# Editing a minibinder against a Capnocytophaga DUF4178 protein

The target was a DUF4178 domain-containing protein from Capnocytophaga.

Target sequence: MATIEQIKDYKICNIIEVTLGGILLEFHLNLKHLDSEKSISISASEEGETLLFSIGNYWKDKNNIKYEAYTIQRIDSDSSLSKLIGDKITNIEFGIGKTLYTEEQVIYYIMLQTNDSKCLFFNNGDECAYSLDKINKILADDIYGYKWEEIPPYLI

Starting binder: GLRDFAEKVKGFKKPEDFKNAFDELMDEFNKEKDPAKKQELFNQLVIVVLLEFAFRREERAKKRKQ

This is the structural model for those sequences.
């Protein structure tokens, strides 16, 4: 089972975005262990209200045939996220929230650090997105409540 | 036109309305072979997604005030 220390032994190998007309619908972080073949993916979808982990596999498009209108792209050098690619994760924190209606614990935010970068990834019910330069504003604008934790409440 | 379509979607009152419209448009988009009509359906898909985002944000904001 992955823990915060175990995730620090990983690096980001690639990031995949799914968009419709430039609108971000999903993002997927594919992580690989520095010294083994172990992998983790972290996913967000605008249809959801949480970030999700998957142990053992990179994210793969399982049902692309239904969405010709979607663009699936690996992040490249033109993206602000490109500076995260290939770097070891030095710290990670999970912003744990509770859904408004069902009162389920979910991961609204992940604060991820590498040696040179800090990025907030989030899916807080208002927005499925990420930021390197507006982290404090995004967290200050939060209206639903969250608590930083070292270990995610669940893994998928 | 597209403006008339956007006004129709702005009148949606439930999350299901957006999902049903999206699914119907996506099916039509996948079947459409005329490039001009296909582009029009694509633009309608984008509008549905944008207005759904606005709808969800507004609904969550209402709940926050309660």

Every structure and outcome described here was computed, and no affinity was measured.

## Trial 1: p.Leu45Trp, p.Arg60Trp, p.Lys63Asn, p.Arg64Phe

These edits lay in the third helix of the starting binder, the initial reference. Arg60 formed salt bridges with target Glu49 and Asp126, hydrogen-bonded to the Asn124 backbone, and rested against Gly125 and Tyr144. Leu45 grazed target Leu20 and Ala69, Lys63 met Leu100 and Tyr101, and Arg64 met Ile143.

The variant was predicted to impair binding severely, and no reliable complex emerged. Tryptophan cannot pair with acidic groups as arginine does, making position 60 a suspect among the four.

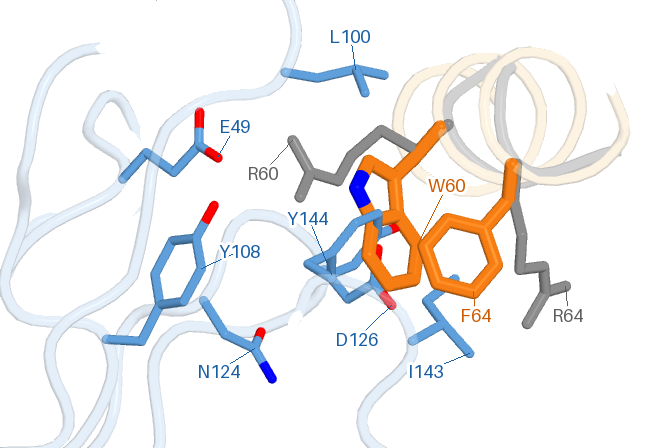
Binder edits p.Arg60Trp and p.Arg64Phe overlaid on the reference pose near target Glu49, Asp126 and Ile143, with old side chains gray, new ones orange and target residues blue. Throughout, dashed lines are the polar contacts of just the one model drawn; only those that persist from model to model count as bonds in the text.

## Trial 2: p.Ala61Glu, p.Arg64Ala

In the third helix, Ala61 had no lasting target contact, while Arg64 leaned on target Ile143.

Predicted binding was essentially unchanged. Glu61 reached Ile143, and Ala64 only brushed it and target Leu100. One contact may have replaced another, and positive charge at 64 seemed dispensable.

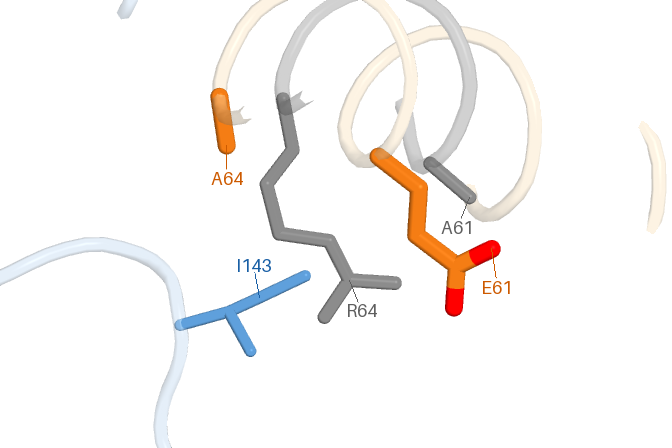
p.Arg64Ala and p.Ala61Glu beside target Ile143.

## Trial 3: p.Leu45Met, p.Leu50Arg

Binder Leu45 skimmed target Leu20 and Ala69, and Leu50 sat against Ile23 on a target strand.

The edits made little difference to predicted binding. Met45 and Arg50 kept the same partners, although binder Phe22 lost target Tyr70. Arginine's hydrocarbon stem could probably stand in for leucine.

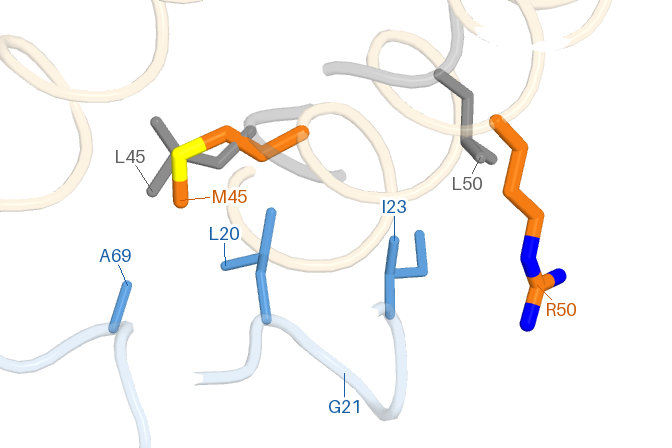
p.Leu50Arg and p.Leu45Met with target Leu20, Ile23 and Ala69.

## Trial 4: p.Phe22Tyr, p.Phe29Pro, p.Val49Ile, p.Arg60Met

From the second helix, Phe22 touched target Tyr70, and Phe29 touched Glu68 and Ala69 in the same loop. Val49 covered target Leu20 and Ile23, while Arg60 bridged Glu49 and Asp126.

A drastic impairment of binding was predicted, with no dependable placement of the binder. Proline disrupts helices and methionine cannot form salt bridges, so either could have contributed.

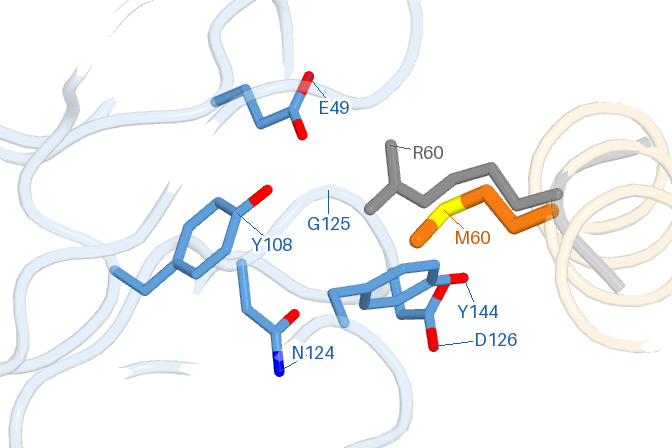
p.Arg60Met overlaid on the reference pose near target Glu49 and Asp126.

## Trial 5: p.Asn30Trp, p.Val49Ile, p.Phe53Asn, p.Arg60Glu

Second-helix Asn30 just reached target Glu68. Val49 and Phe53 shared target Ile23, also meeting Leu20 and Glu46 respectively, and Arg60 paired with its two acids.

This set was predicted to impair binding greatly and yielded no trustworthy structure. Glu60 would face like charges, and Asn53 would offer Ile23 little hydrophobic surface, but neither effect was isolated.

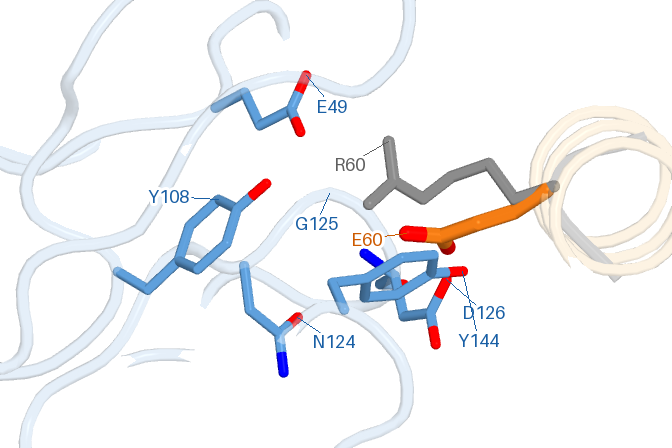
p.Arg60Glu superimposed on the reference pose beside target Glu49 and Asp126.

## Trial 6: p.Met26Arg, p.Val46Ile, p.Leu50Tyr, p.Lys63Phe

Second-helix Met26 lay against target Tyr67 and Ala69. Val46 and Leu50 both met target Ile23, and Lys63 met Leu100 and Tyr101.

The prediction was for sharply impaired binding. Arg26 merely grazed target Lys66, Tyr50 left Ile23, and binder Phe42 lost Ala69. Ile46 added target Leu20, and Phe63 kept its partners. The lost nonpolar contacts probably outweighed that gain, with Arg26 also bringing positive charge near a lysine.

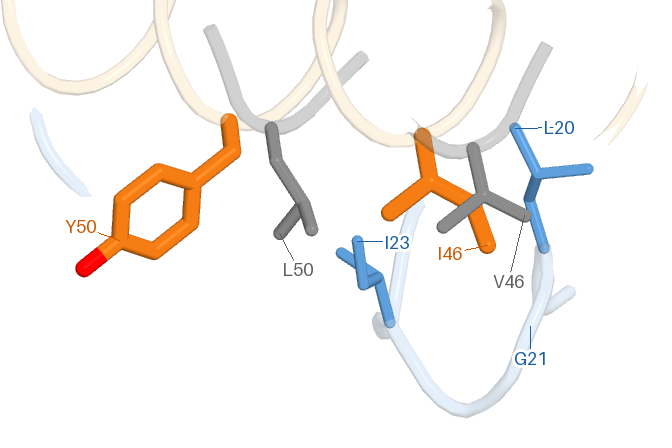
p.Val46Ile and p.Leu50Tyr with target Leu20, Gly21 and Ile23.

## Trial 7: p.Phe29Leu, p.Lys38Gln, p.Leu45Asn, p.Lys63Glu

Phe29 rested on target Glu68 and Ala69, and third-helix Lys38 formed a salt bridge with Glu68. Leu45 lightly touched target Leu20 and Ala69, and Lys63 lay along Leu100 and Tyr101.

Together the edits were predicted to impair binding heavily, and the complex could not be modelled reliably. Shrinking residue 29 while neutralizing residue 38 may have loosened the hold on the Glu68 loop, though the other edits could have mattered too.

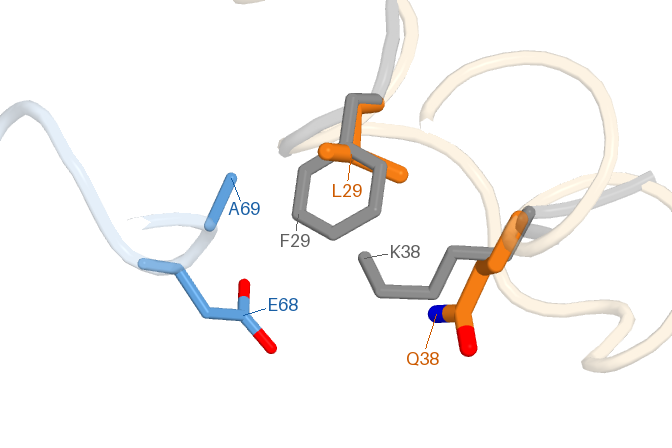
p.Phe29Leu and p.Lys38Gln overlaid on the reference pose at target Glu68 and Ala69.

## Trial 8: p.Asn30Tyr, p.Phe42Thr

Asn30 brushed target Glu68, while third-helix Phe42 spanned target Leu20, Gly21 and Ala69.

The pair was predicted to impair binding. Tyr30 only grazed Ala69, and Thr42 kept faint contact with Leu20 and Gly21. Binder Val46 gained Gly21, but Phe22 lost target Tyr70 and Val49 lost Ile23. Threonine was probably too small to fill the ring's space.

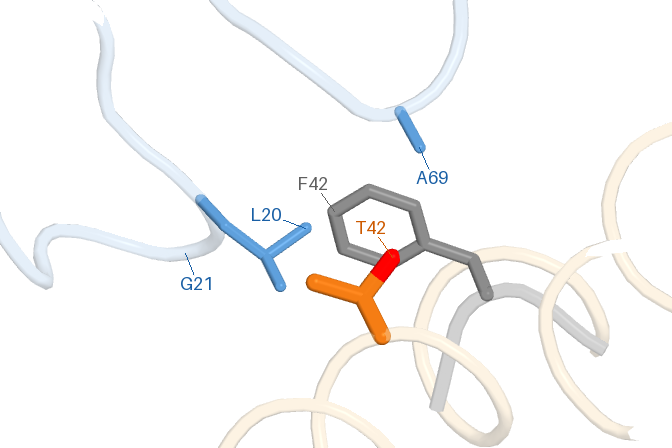
p.Phe42Thr with target Leu20, Gly21 and Ala69.

## Trial 9: p.Phe12Leu, p.Phe42His, p.Leu51Gly, p.Arg64Leu

Phe12, in a binder loop, and Leu51, in the third helix, had no persistent target partners. Phe42 met target Leu20, Gly21 and Ala69, and Arg64 met Ile143.

This combination was predicted to improve binding and became the reference, carrying all four edits forward. His42 retained Leu20 and Ala69 and added a hydrogen bond to the Ala69 backbone. Leu64 nestled among target Leu100, Ile143 and Tyr144, while Leu12 and Gly51 stayed off the interface. A polar ring beside a backbone group and a leucine in a hydrophobic patch both plausibly helped, but neither was tested alone.

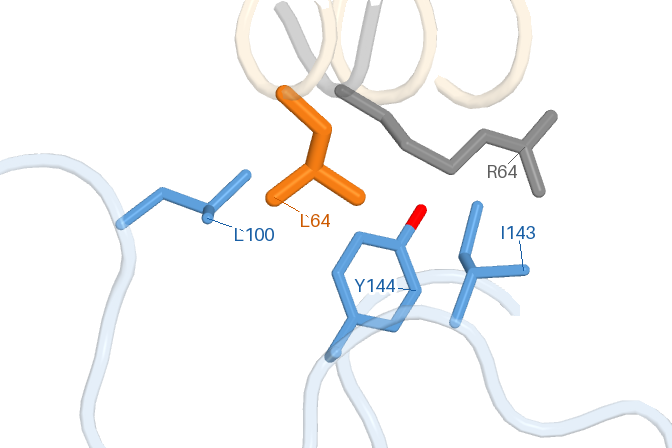
p.Arg64Leu with target Leu100, Ile143 and Tyr144.

## Trial 10: p.Arg57Lys, p.Glu59Gln

In the reference's third helix, Arg57 touched target Asp126 and hydrogen-bonded to its backbone. Glu59 skimmed target Tyr101.

Binding was predicted to improve, and the reference took on both edits. Lys57 only brushed Asp126, and Gln59 still skimmed Tyr101, so the contacts did not explain the gain. Removing a negative charge near an acidic surface may have helped.

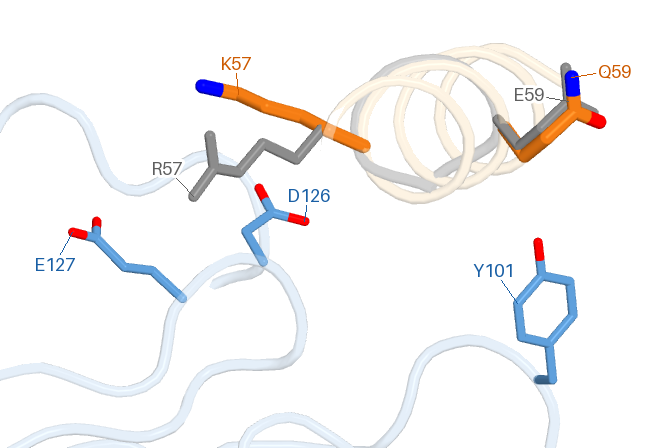
p.Arg57Lys and p.Glu59Gln near target Tyr101, Asp126 and Glu127.

## Trial 11: p.Phe22Tyr, p.His42Asn, p.Val49Arg, p.Arg60Met

Phe22 met target Tyr70, His42 bonded to the Ala69 backbone, and Val49 covered Leu20 and Ile23. Besides its salt bridges, Arg60 now touched target Leu100 and hydrogen-bonded to Tyr144.

Severe impairment of binding was predicted, without a credible bound arrangement. The edits removed Arg60's charge and put another on a hydrophobic patch, either of which could have been costly.

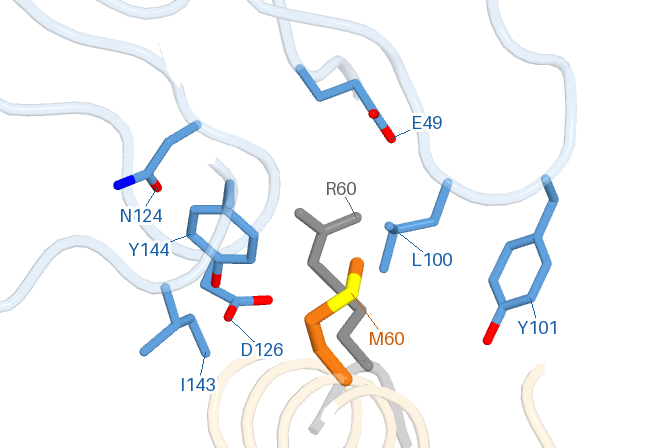
p.Arg60Met near target Glu49, Asp126 and Tyr144.

## Trial 12: p.Gln39Lys, p.Asn43Asp

Gln39 and Asn43, one turn apart in the third helix, made no sustained contact with the target.

Predicted binding held level, and the edits were not kept. Lys39 and Asp43 also found no target partners, which probably explained why the new charges were tolerated.

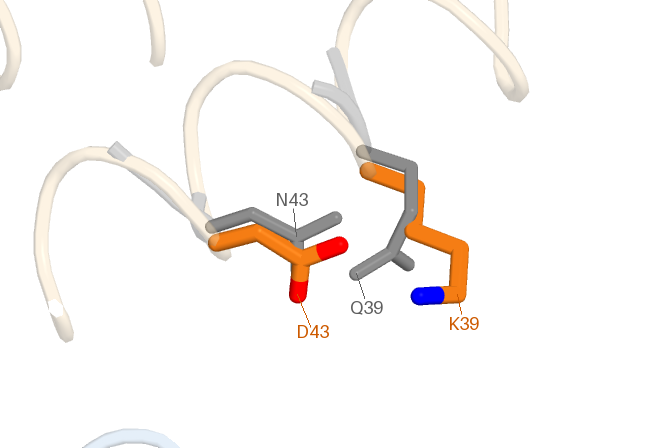
p.Gln39Lys and p.Asn43Asp, with no target residue close enough to draw.

## Trial 13: p.Phe22His, p.Phe53Tyr, p.Lys63Arg, p.Leu64Val

Phe22 rested on target Tyr70, and Phe53 on Ile23 and Glu46. Lys63 and Leu64 shared target Leu100, also reaching Tyr101 and the Ile143–Tyr144 pair respectively.

The variant was predicted to impair binding greatly. His22 traded its packing for a hydrogen bond to Tyr70, Tyr53 added one to the target Leu24 backbone, and Arg63 kept its partners. Val64 lost Ile143, and binder Arg60 lost its bond to Tyr144. The new hydrogen bonds apparently could not offset those losses.

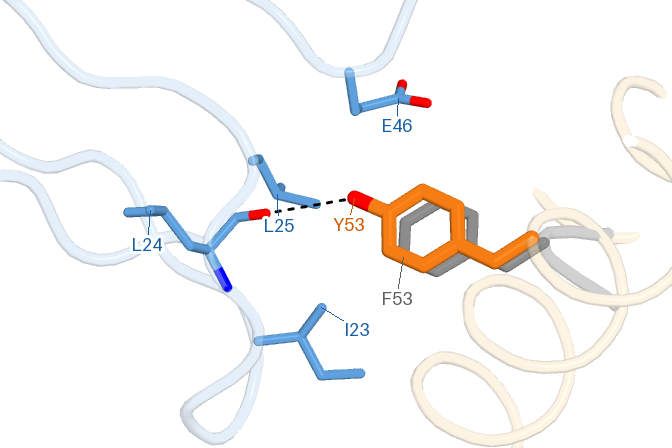
p.Phe53Tyr with target Ile23, Leu24 and Glu46.

## Trial 14: p.Leu45Ala, p.Arg60Gln

Leu45 had only glancing contact with target Leu20 and Ala69, whereas Arg60 linked target Glu49, Asn124, Asp126 and Tyr144.

These edits were predicted to impair binding drastically, leaving the binder's position uncertain. Glutamine can donate hydrogen bonds but lacks arginine's charge and reach. With Leu45 so peripheral, position 60 was the likelier cause.

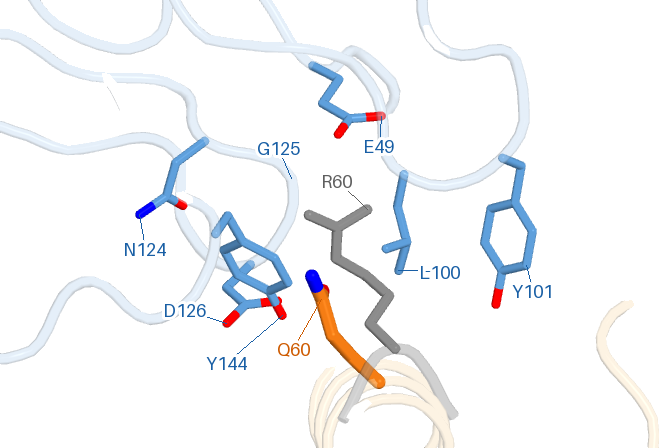
p.Arg60Gln overlaid on the reference pose near target Glu49, Asn124 and Asp126.

## Trial 15: p.Phe22Val, p.Met26Tyr, p.Val46Thr, p.Leu64Ala

Phe22 and Met26 shared target Tyr70, with Met26 also touching Tyr67 and Ala69. Val46 met target Leu20 and Ile23, and Leu64 met Leu100, Ile143 and Tyr144.

Predicted binding was badly impaired. Val22 lost contact, Thr46 kept only Ile23, and Ala64 only Tyr144. Tyr26 exchanged Tyr67 for target Lys66 and hydrogen-bonded to Tyr70. Binder Asn30 and Phe53 gained target Ile65 and Leu25, but Phe29 and Lys38 released Glu68, and Val49 left Ile23. Thinner hydrophobic coverage and the broken salt bridge probably dominated.

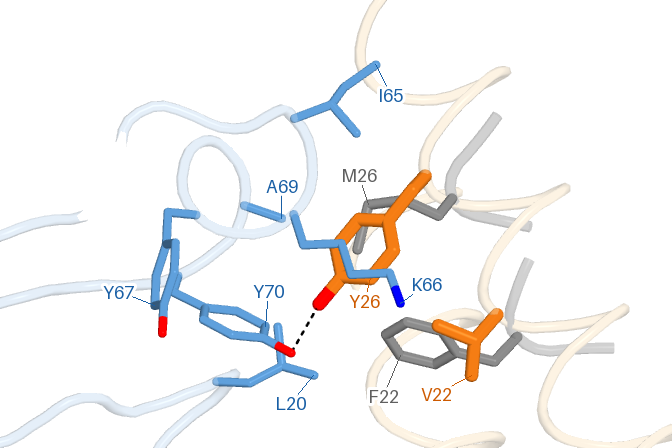
p.Met26Tyr and p.Phe22Val with target Lys66, Tyr67, Ala69 and Tyr70.

## Trial 16: p.Glu7Ala, p.Ala21Leu

Glu7 in the first helix and Ala21 in the second had no regular target contact.

No appreciable change in binding was predicted, and the reference stood. Ala7 and Leu21 likewise stayed clear of the target, presumably leaving them little influence.

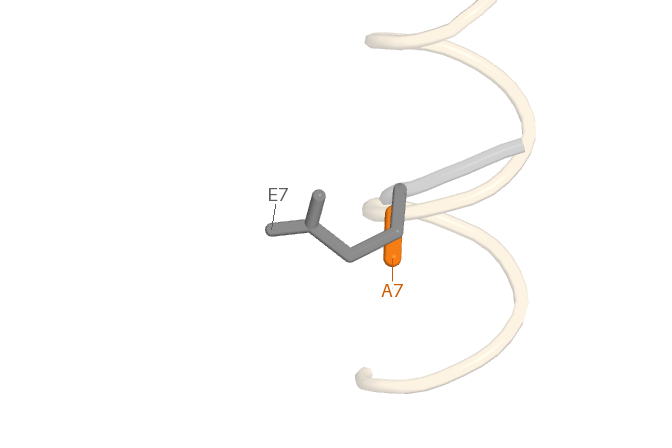
p.Glu7Ala, with no target residue near enough to show.

## Trial 17: p.Pro15Val, p.Phe29Tyr, p.Gln39Lys, p.Phe53Tyr

Second-helix Pro15 and third-helix Gln39 lay off the interface. Phe29 touched target Glu68 and Ala69, and Phe53 touched Ile23 and Glu46.

The set was predicted to impair binding. Both tyrosines kept those partners, and Val15 and Lys39 gained none, so the contacts offered no explanation. The added hydroxyls may have been costly to bury, or losing proline may have altered the fold.

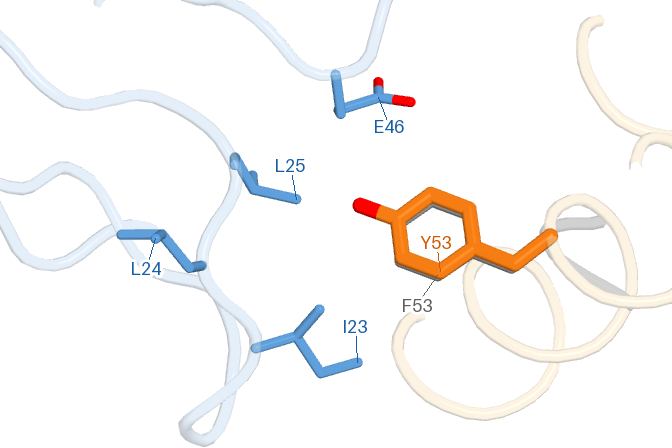
p.Phe53Tyr near target Ile23, Leu25 and Glu46.

## Trial 18: p.His42Tyr, p.Arg60His

His42 lay against target Leu20 and Ala69, bonding to the latter's backbone. Arg60 held target Glu49 and Asp126 through salt bridges.

A large impairment of binding was predicted. Tyr42 moved the backbone bond to target Gly21. His60 hydrogen-bonded to target Asp126 and Tyr144 but formed neither salt bridge. Binder Phe22 gained target Leu20, while Val46 lost Ile23 and Val49 lost Leu20. Histidine, shorter and mostly neutral, was probably a poor substitute at 60.

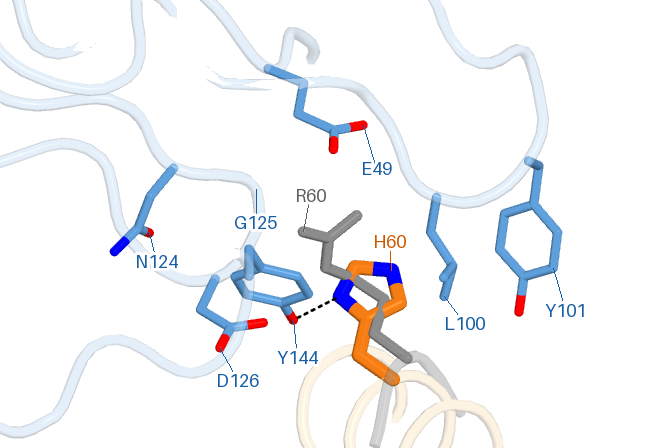
p.Arg60His with target Glu49, Asp126 and Tyr144.

## Trial 19: p.Arg56Asn, p.Arg60His

Arg56 formed a salt bridge with target Glu46 and hydrogen-bonded to the Glu46 and Gly125 backbones. One turn along, Arg60 bridged target Glu49 and Asp126.

The pair was predicted to impair binding severely. Asn56 lost contact, His60 again bonded to target Asp126 and Tyr144 without salt bridges, and the binder shifted, separating Val46 from target Ile23. The acidic loops had probably lost their main anchors.

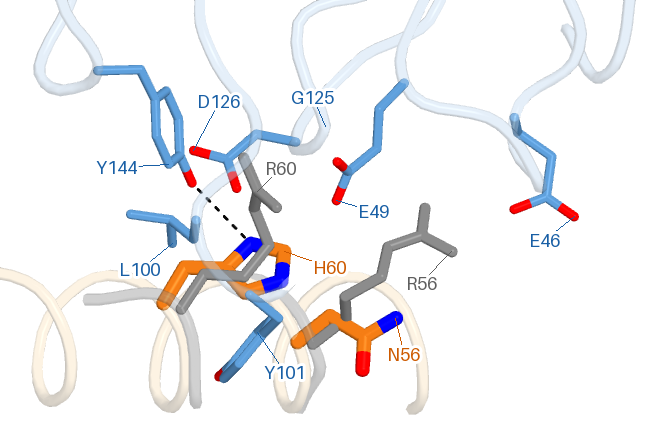
p.Arg60His and p.Arg56Asn with target Glu46, Glu49 and Asp126.

## The resulting design

The best design was the reference from trial 10, carrying p.Phe12Leu, p.Phe42His, p.Leu51Gly, p.Arg57Lys, p.Glu59Gln and p.Arg64Leu. Its interface was modelled confidently, and its predicted binding was far better than the starting binder's.

Final binder: GLRDFAEKVKGLKKPEDFKNAFDELMDEFNKEKDPAKKQELHNQLVIVVLGEFAFRKEQRAKKLKQ

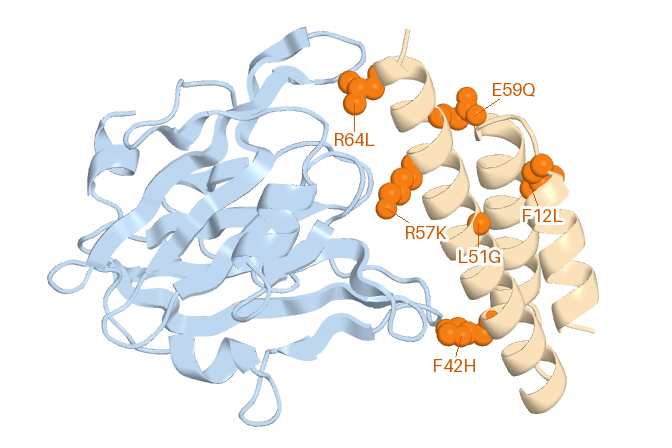
The final complex, with the target pale blue, the binder pale orange and side chains differing from the start as orange spheres.

## What this target wants from a binder

The predictions favored long, positive side chains facing the target's acidic loops: Arg60 for Glu49 and Asp126, Arg56 for Glu46, and Lys38 for Glu68. Every variant replacing Arg60 fared far worse, although each carried other edits too.

They also favored broad nonpolar coverage. Binder Val46, Val49, Leu50 and Phe53 covered the target's Leu20–Ile23 patch, while Phe22, Met26 and Phe29 lined its Tyr67–Tyr70 loop. Binder position 42 suited a compact ring, with histidine adding a backbone hydrogen bond. Lys63 lay along target Leu100 and Tyr101, and Leu64 filled the patch formed by Leu100, Ile143 and Tyr144.

The changes to avoid, by these predictions, were removing the charged anchors, shrinking several hydrophobic contacts at once, and trading packing for hydrogen bonds. Since edits always came in groups, these preferences for individual positions remained inferences.